The target is a Cro/Cl family transcriptional regulator from Bacillaceae.

Target sequence: MPVKNNIKQIRKERGIKQLKMAEDLQVTRQTFTAIENNKYNPSLELALKIVKYFDVPLQDVFILEEEEKK

Starting binder sequence: GISEAEVEALAESYIRGSVEAFFKHEPGVSDEDIQEFTRILREFFRPRIDELQRVLSGLEDEDDRYEAIFLLYGDEAKALFREFLARKRAQ

Computed backbone of the complex, before any changes:
């Protein structure tokens, strides 16, 4: 199960275009779109690069479903 | 709206990006394999351009348009890729 994330929300709030962020992170646009839509998790390395790119705490970007009680 | 030519260009951009993404971590892939799968995806999208045009006409933002293609067809495109790889590995 992919970890829920706020990547699309944060990117849009900051006015960052999807293609630009994909290029900055050196991933394909298709891969980035899939991650934003929770189709699969990024690698640990990519997840850390995303957190660094936004300069926010990791828990602001990635959310474990179990923390929301099912 | 969006013209049919613009829809076709965006679909082509999506196809090329999907091919790049799908083959990125596949060892032993030839240029011929990439070309063959690209043709498969183009044939998949060809009858779907009218549907895509209707959906994209309701969207103005280019990122939202790209995402709409992904949400409509991404799972099927990935399934086609898995079938393609399975066929190649059976040979």
């Amino acid at each position: 199960m992919p970890v829920k994330n706020n990547i699309k929300q944060i990117r849009k709030e900051r006015g960052i275009k999807q293609l630009k962020m994909a290029e900055d992170l050196q991933v394909t646009r298709q891969t980035f779109t899939a991650i934003e839509n929770n189709k699969y998790n990024p690698s640990l390395e990519l997840a850390l690069k995303i957190v660094k790119y936004f300069d926010v705490p990791l828990q602001d970007v990635f959310i474990l479903e179990e923390e929301e009680k099912k | 709206g969006i013209s049919e030519a613009e829809v076709e260009a965006l679909a082509e951009s999506y196809i090329r990006g999907s091919v790049e993404a799908f083959f990125k971590h596949e060892p032993g892939v030839s240029d011929e394999d990439i070309q063959e799968f690209t043709r498969i995806l183009r044939e998949f999208f060809r009858p779907r351009i009218d549907e895509l045009q209707r959906v994209l006409s309701g969207l103005e933002d280019e990122d939202d348009r790209y995402e709409a293609i992904f949400l409509l067809y991404g799972d099927e495109a990935k399934a086609l890729f898995r079938e393609f790889l399975a066929r190649k590995r059976a040979q």

All structures and effects on binding described here are a prediction model's best guesses, not measured results.

## Trial 1: K24R + F70I

The binder's K24, in helix 1, only grazes target Q26, while its F70, in helix 3, lies against target T33, A34, N37 and K39. Of the starting design and the K24R + F70I variant, the starting design is predicted to bind far better, and it remains the incumbent, the best design so far. The variant cannot be placed reliably on the target. Losing the broad aromatic ring is the likelier cause, but this pairing cannot separate the substitutions.

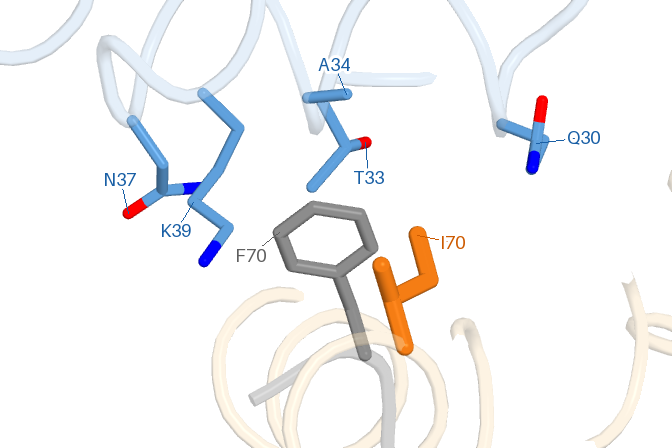
F70I, with the old side chain in gray, the new one in orange, and target Q30, T33, A34, N37 and K39 in blue. Only one of the repeated predictions is pictured each time, with dashes for its possible hydrogen bonds; some don't hold up in repeat predictions, and the text doesn't count them.

## Trial 2: G17S

Binder G17, in helix 1, makes only slight contact with target T28 and Q30. G17S would seem to raise predicted affinity, and the variant becomes the incumbent. Serine forms hydrogen bonds to the backbone of target R29 and Q30. Its small side chain probably fits the narrow space while supplying a hydroxyl that glycine lacks.

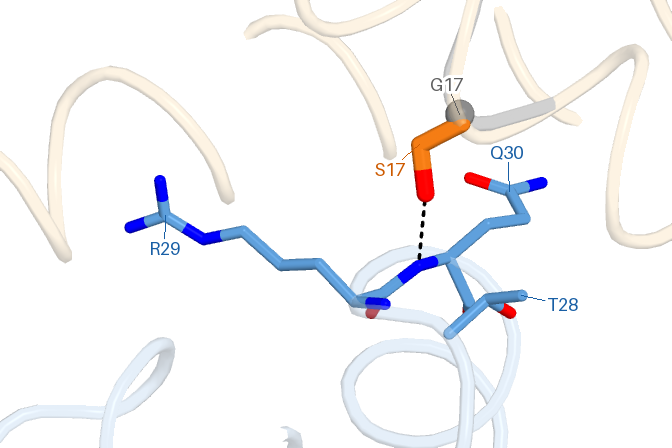
G17S beside target T28, R29 and Q30.

## Trial 3: D63E

Binder D63, in helix 3, forms salt bridges with target R11, K17 and R29, rests against K17 and Q18, and hydrogen-bonds to the Q18 backbone. In the D63E variant, predicted recognition of the target is poorer than in the incumbent. Glutamate keeps R11 and Q18 but loses K17 and R29, and binder D61 also loses its bridge to K17. The charge is unchanged, so the extra methylene probably moves the carboxylate off the spot where these partners converge.

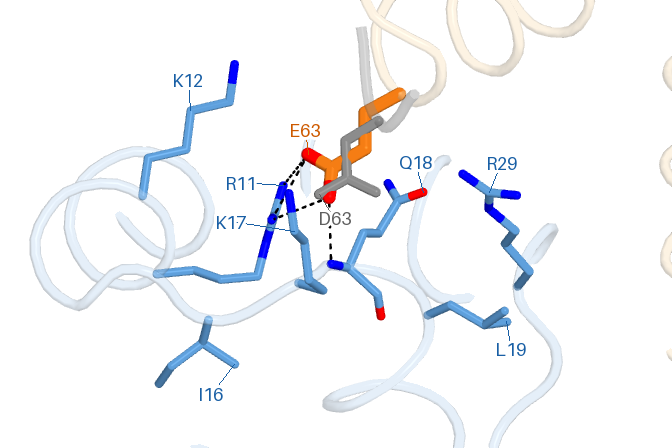
D63E among target R11, K17, Q18 and R29.

## Trial 4: F70I

F70I now comes alone, replacing the binder ring that covers target T33, A34, N37 and K39. With it in place, the binder is expected to bind far worse. Isoleucine reaches only T33. Elsewhere, binder Y66 gains contact with target Q30, but A21 loses it, and binder E67 loses its hydrogen bond to target N37. A compact, branched side chain apparently cannot span this patch, and F70I alone could account for trial 1.

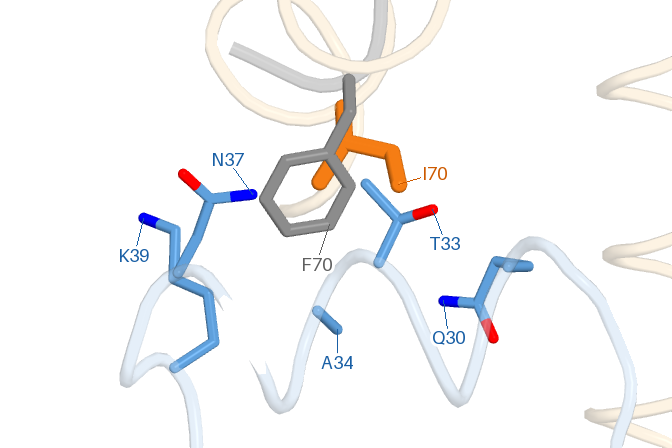
F70I against target T33, A34, N37 and K39.

## Trial 5: K24E + Y66W

Binder K24 has no lasting contact with the target in the incumbent, and Y66, in helix 3, leans on target R29. Between the incumbent and the K24E + Y66W variant, the prediction favors the variant, which takes over. E24 makes no lasting contact either. W66 keeps R29 and adds packing and a hydrogen bond with target T33, while binder S18 settles against target Q30. The larger ring may cover more surface, and the charge reversal may suit the target's basic residues; neither substitution can be credited alone.

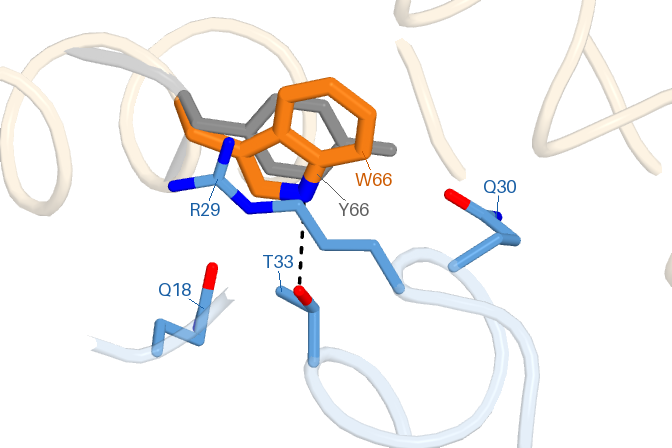
Y66W near target R29, Q30 and T33.

## Trial 6: D63Q

D63Q puts a neutral amide where the binder's aspartate bridges target R11, K17 and R29. Modelled affinity drops steeply, and the incumbent stays. No dependable complex emerges. Glutamine is about the size of the glutamate in trial 3, so its heavier penalty suggests that charge matters as well as length.

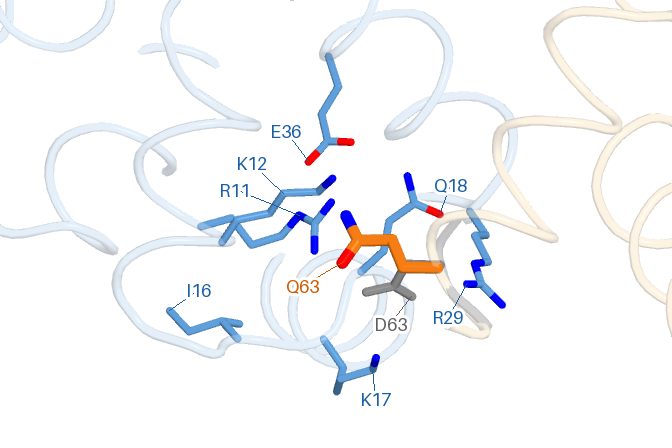
D63Q laid onto the earlier design's pose, with target R11, K17, Q18 and R29.

## Trial 7: L71M

Binder L71, in helix 3, just brushes target N37. The L71M variant is predicted to recognize the target about as well as the incumbent, and is not carried forward. Methionine brushes N37 in the same way, while binder E67 comes close to the like-charged target E36. Exchanging similar hydrophobic side chains at the rim probably changes little.

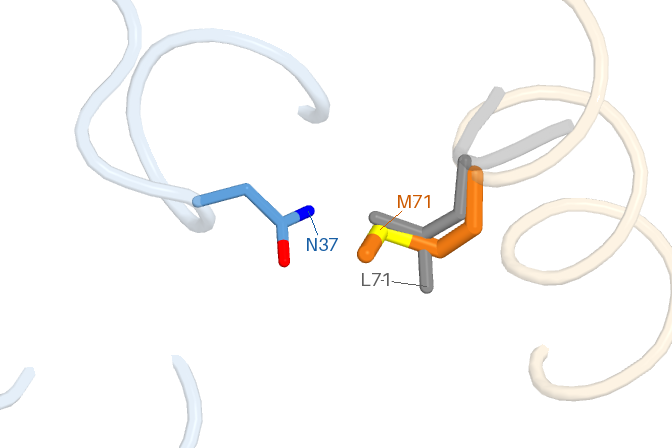
L71M beside target N37.

## Trial 8: E62A

Binder E62, near the start of helix 3, forms a salt bridge with target R29. With E62A in place, computed binding is weaker. Alanine hardly reaches R29, and binder D63 loses its bridge to target K17. The acid at 62 probably both attracts the arginine and helps hold its neighbor in position.

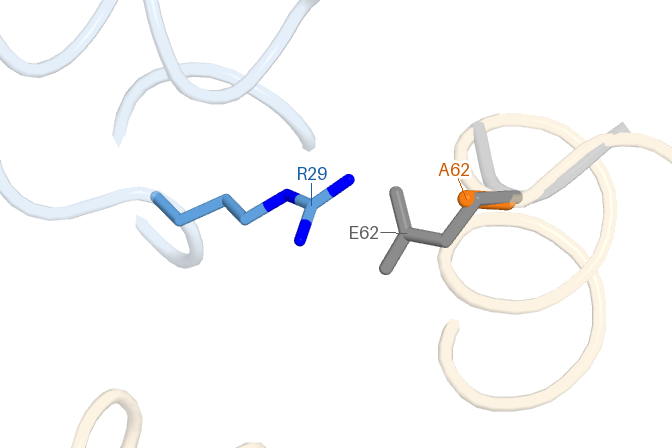
E62A facing target R29.

## Trial 9: D63Y

D63Y replaces the binder carboxylate held by target R11, K17 and R29 with an aromatic ring. The incumbent is by far the better predicted binder of the two. The variant finds no convincing binding position, presumably because tyrosine is both uncharged and bulky for this site.

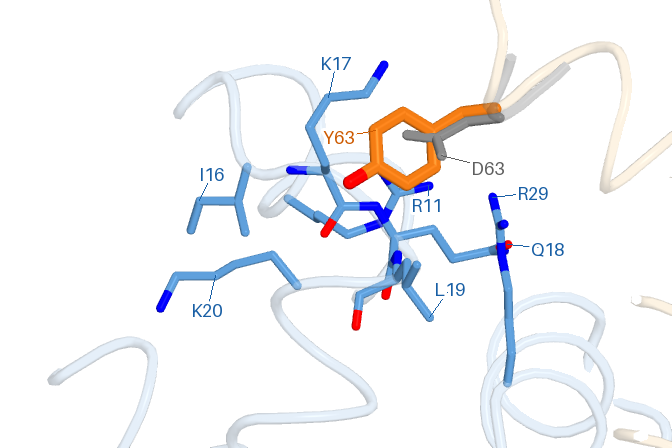
D63Y laid onto the earlier design's pose, with target R11, K17, Q18 and R29.

## Trial 10: W66F

Binder W66 lies against target R29 and T33 and hydrogen-bonds to T33. W66F appears to leave predicted affinity about where it was, so tryptophan is retained. Phenylalanine contacts R29, Q30 and T33 without the hydrogen bond. Binder Y14 loses a hydrogen bond to target Q30 and S18 loses its packing there, while binder E67 gains packing with target N37. Aromatic coverage of R29 and T33 may matter more than the bond to T33.

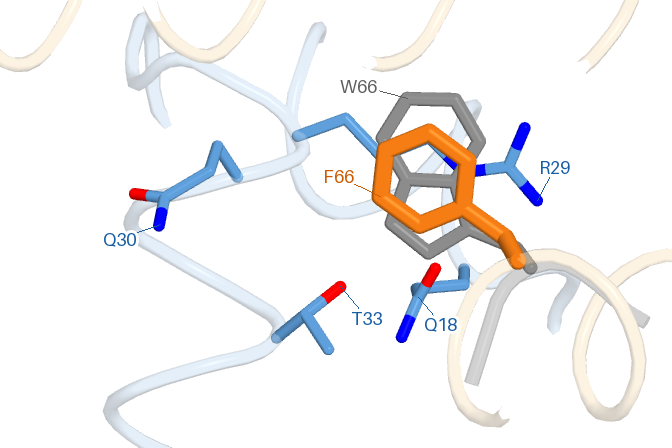
W66F against target R29, Q30 and T33.

## Trial 11: W66F + L85M

The same substitution of the binder ring over target R29 and T33 is paired with one at L85, farther along helix 3 and clear of the target. Modelled recognition by the W66F + L85M variant roughly equals that of the incumbent, which stays. F66 behaves as before and M85 makes no lasting contact, though binder A21 also loses contact with target Q30. Comparison with trial 10 suggests that L85M is close to neutral.

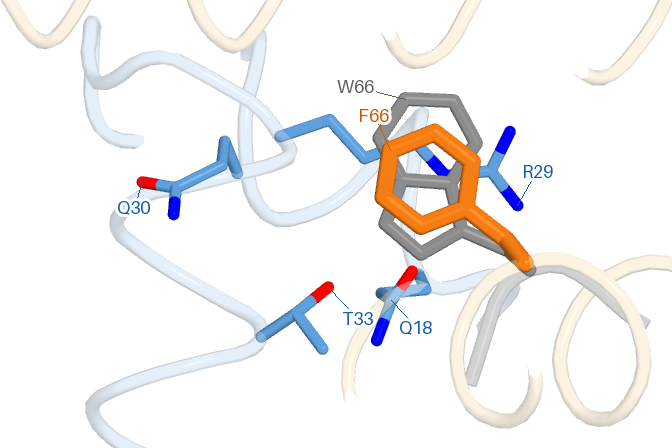
W66F in the double variant, with target R29, Q30 and T33.

## Trial 12: Y14L + D63L

Binder Y14, in helix 1, touches and hydrogen-bonds to target Q30, and D63 bridges target R11, K17 and R29. With Y14L + D63L in place, the binder is expected to bind much more weakly. Its placement on the target is uncertain. Leucine is close to aspartate in shape but has no charge, which could be explanation enough; the effect of Y14L cannot be separated out.

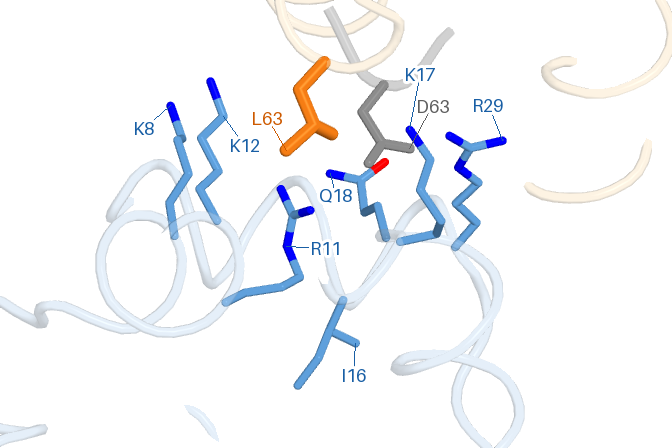
D63L laid onto the earlier design's pose, with target R11, K17, Q18 and R29.

## Trial 13: E62K

E62K reverses the charge of the binder residue paired with target R29. Of the two designs, the incumbent is predicted to bind far better. Lysine makes only glancing contact with R29, and binder D63 again loses target K17. These losses resemble those with alanine, so the larger penalty probably reflects repulsion from the target's basic patch.

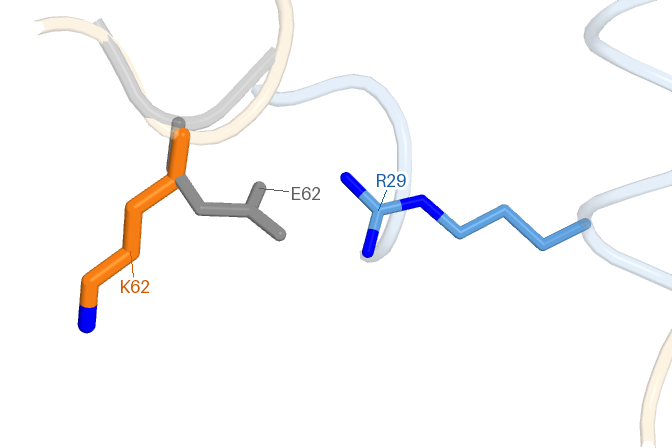
E62K facing target R29.

## Trial 14: E62D

E62D shortens the binder acid that bridges target R29. It seems to leave computed affinity essentially unchanged, and the incumbent keeps glutamate. Aspartate still pairs with R29, although binder D64 loses a salt bridge to target K12. Position 62 apparently needs a negative charge but, unlike 63, accepts either length.

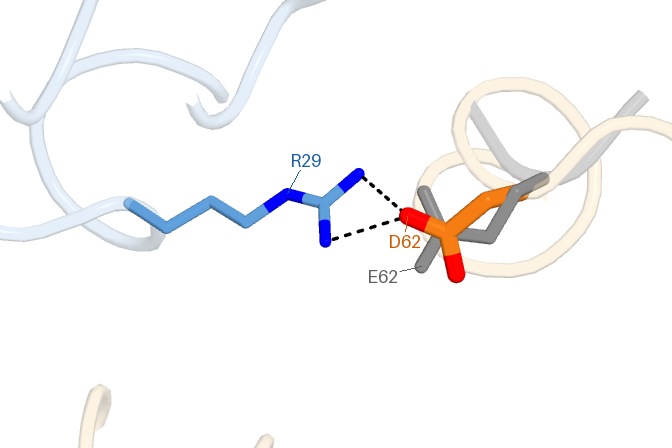
E62D facing target R29.

## Trial 15: E20H + F70I

Binder E20, in helix 1, rests on target T28, and F70 spans target T33, A34, N37 and K39. In the E20H + F70I variant, predicted recognition is far poorer than in the incumbent. No trustworthy arrangement of the pair is found. Since F70I was very costly alone, this says little about histidine at 20, except that it offers no rescue.

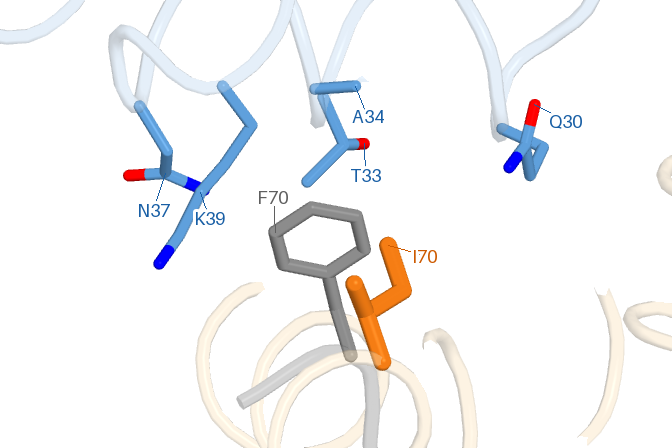
F70I in the double variant, with target T33, A34, N37 and K39.

## Trial 16: D63W

D63W puts the largest side chain at the binder position that meets target R11, K17, Q18 and R29. With it in place, modelled binding is far weaker. The variant has no well-defined position on the target. Aromatic rings can interact favorably with arginine and lysine, but here that apparently cannot replace a small anion.

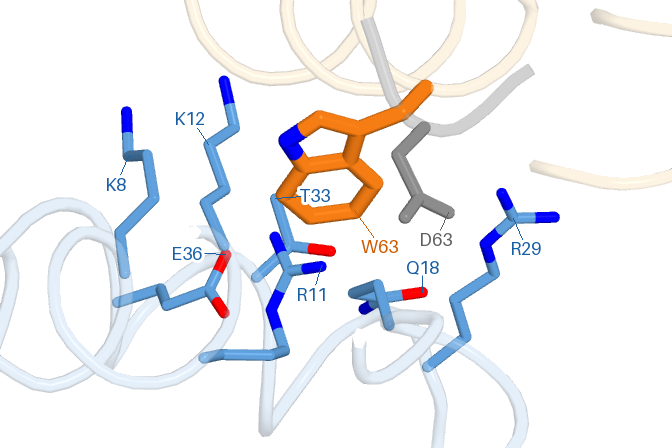
D63W near target R11, Q18 and R29.

## Trial 17: D63P

D63P exchanges the binder's aspartate, with its salt bridges and its hydrogen bond to the target Q18 backbone, for proline. The prediction strongly favors the incumbent over this variant. Again the complex cannot be modelled reliably. Proline is often tolerated near the start of a helix, so the missing carboxylate is the simpler explanation, though backbone strain may contribute.

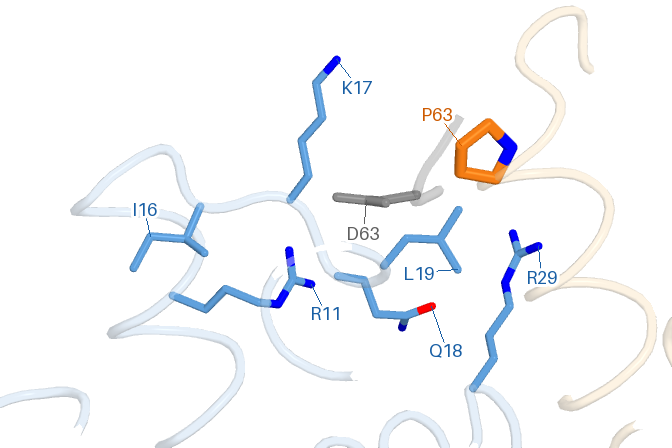
D63P among target R11, K17, Q18 and R29.

## Trial 18: L71H

L71H places a polar ring where the binder's leucine skims target N37. It would seem to lift predicted affinity, and the variant becomes the incumbent. Histidine also only skims N37, so its own contacts do not explain the gain. Binder E67 acquires a hydrogen bond to target Q18 while nearing target E36, and binder D64 loses its bridge to target K12. An indirect effect through E67 is possible.

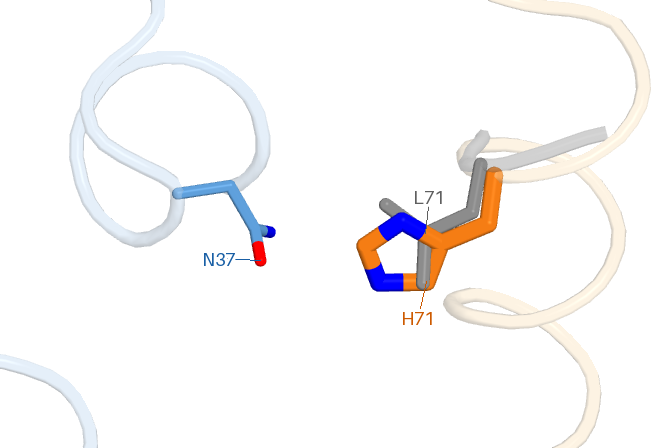
L71H beside target N37.

## Trial 19: A21Q

Binder A21, in helix 1, nestles against target T28 and Q30. In the A21Q variant, computed recognition falls below that of the incumbent. Glutamine keeps Q30, reaches target T31 and hydrogen-bonds to target Y40, but gives up T28. New contacts need not be a net gain: alanine's close fit is probably worth more than a flexible side chain reaching farther out.

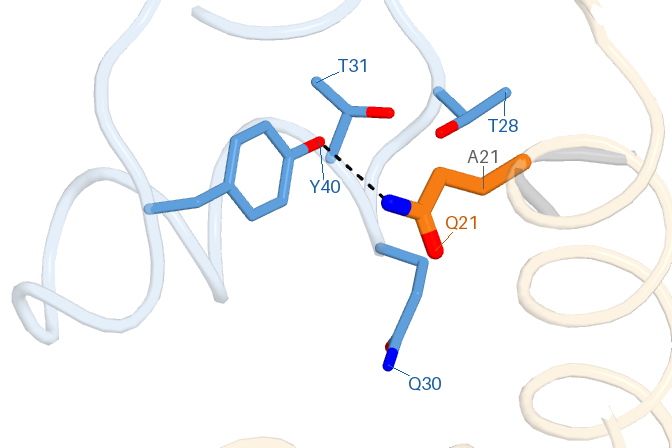
A21Q near target T28, Q30, T31 and Y40.

## What the target wants

The best design overall comes from trial 18 and carries G17S + K24E + Y66W + L71H. It is predicted to bind far better than the starting design, with a confidently modelled interface.

Final binder sequence: GISEAEVEALAESYIRSSVEAFFEHEPGVSDEDIQEFTRILREFFRPRIDELQRVLSGLEDEDDRWEAIFHLYGDEAKALFREFLARKRAQ

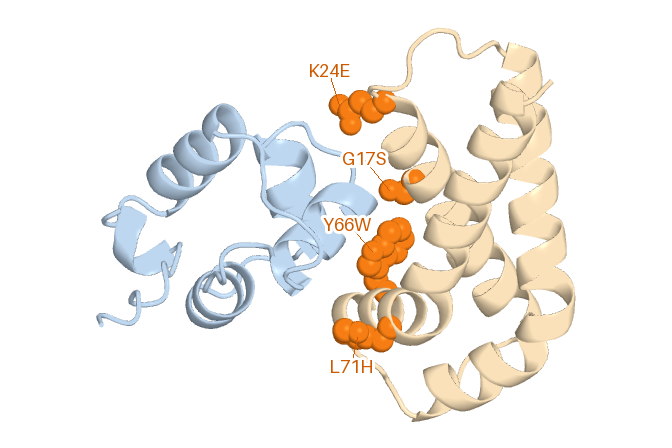
The final complex, with the target in pale blue, the binder in pale orange, and side chains that differ from the start as orange spheres.

The predictions favor an acidic stretch of binder facing target R11, K17 and R29. Its center is D63, where even glutamate costs something and every uncharged replacement tried costs a great deal. Binder position 62 does best with either acid and worst with lysine. Binder D61, E67 and D75 add salt bridges to target K17, K8 and K39 respectively, though none was substituted.

Farther along helix 3, the predictions favor aromatic rings: tryptophan or phenylalanine at binder position 66, over target R29 and T33, and phenylalanine at 70, across target T33, A34, N37 and K39. Histidine is preferred at binder position 71, for reasons that remain unclear.

On helix 1, they favor small side chains near target T28 to Q30, with serine at binder position 17 bonding to the target backbone and alanine at 21 fitting closely. Binder Y14, S18 and E20 complete this face, and E24 is carried along without having been tested alone. The changes to avoid, by these predictions, are removing or reversing the charge at 62 or 63, lengthening D63, trading the ring at 70 for isoleucine, and enlarging A21 to glutamine.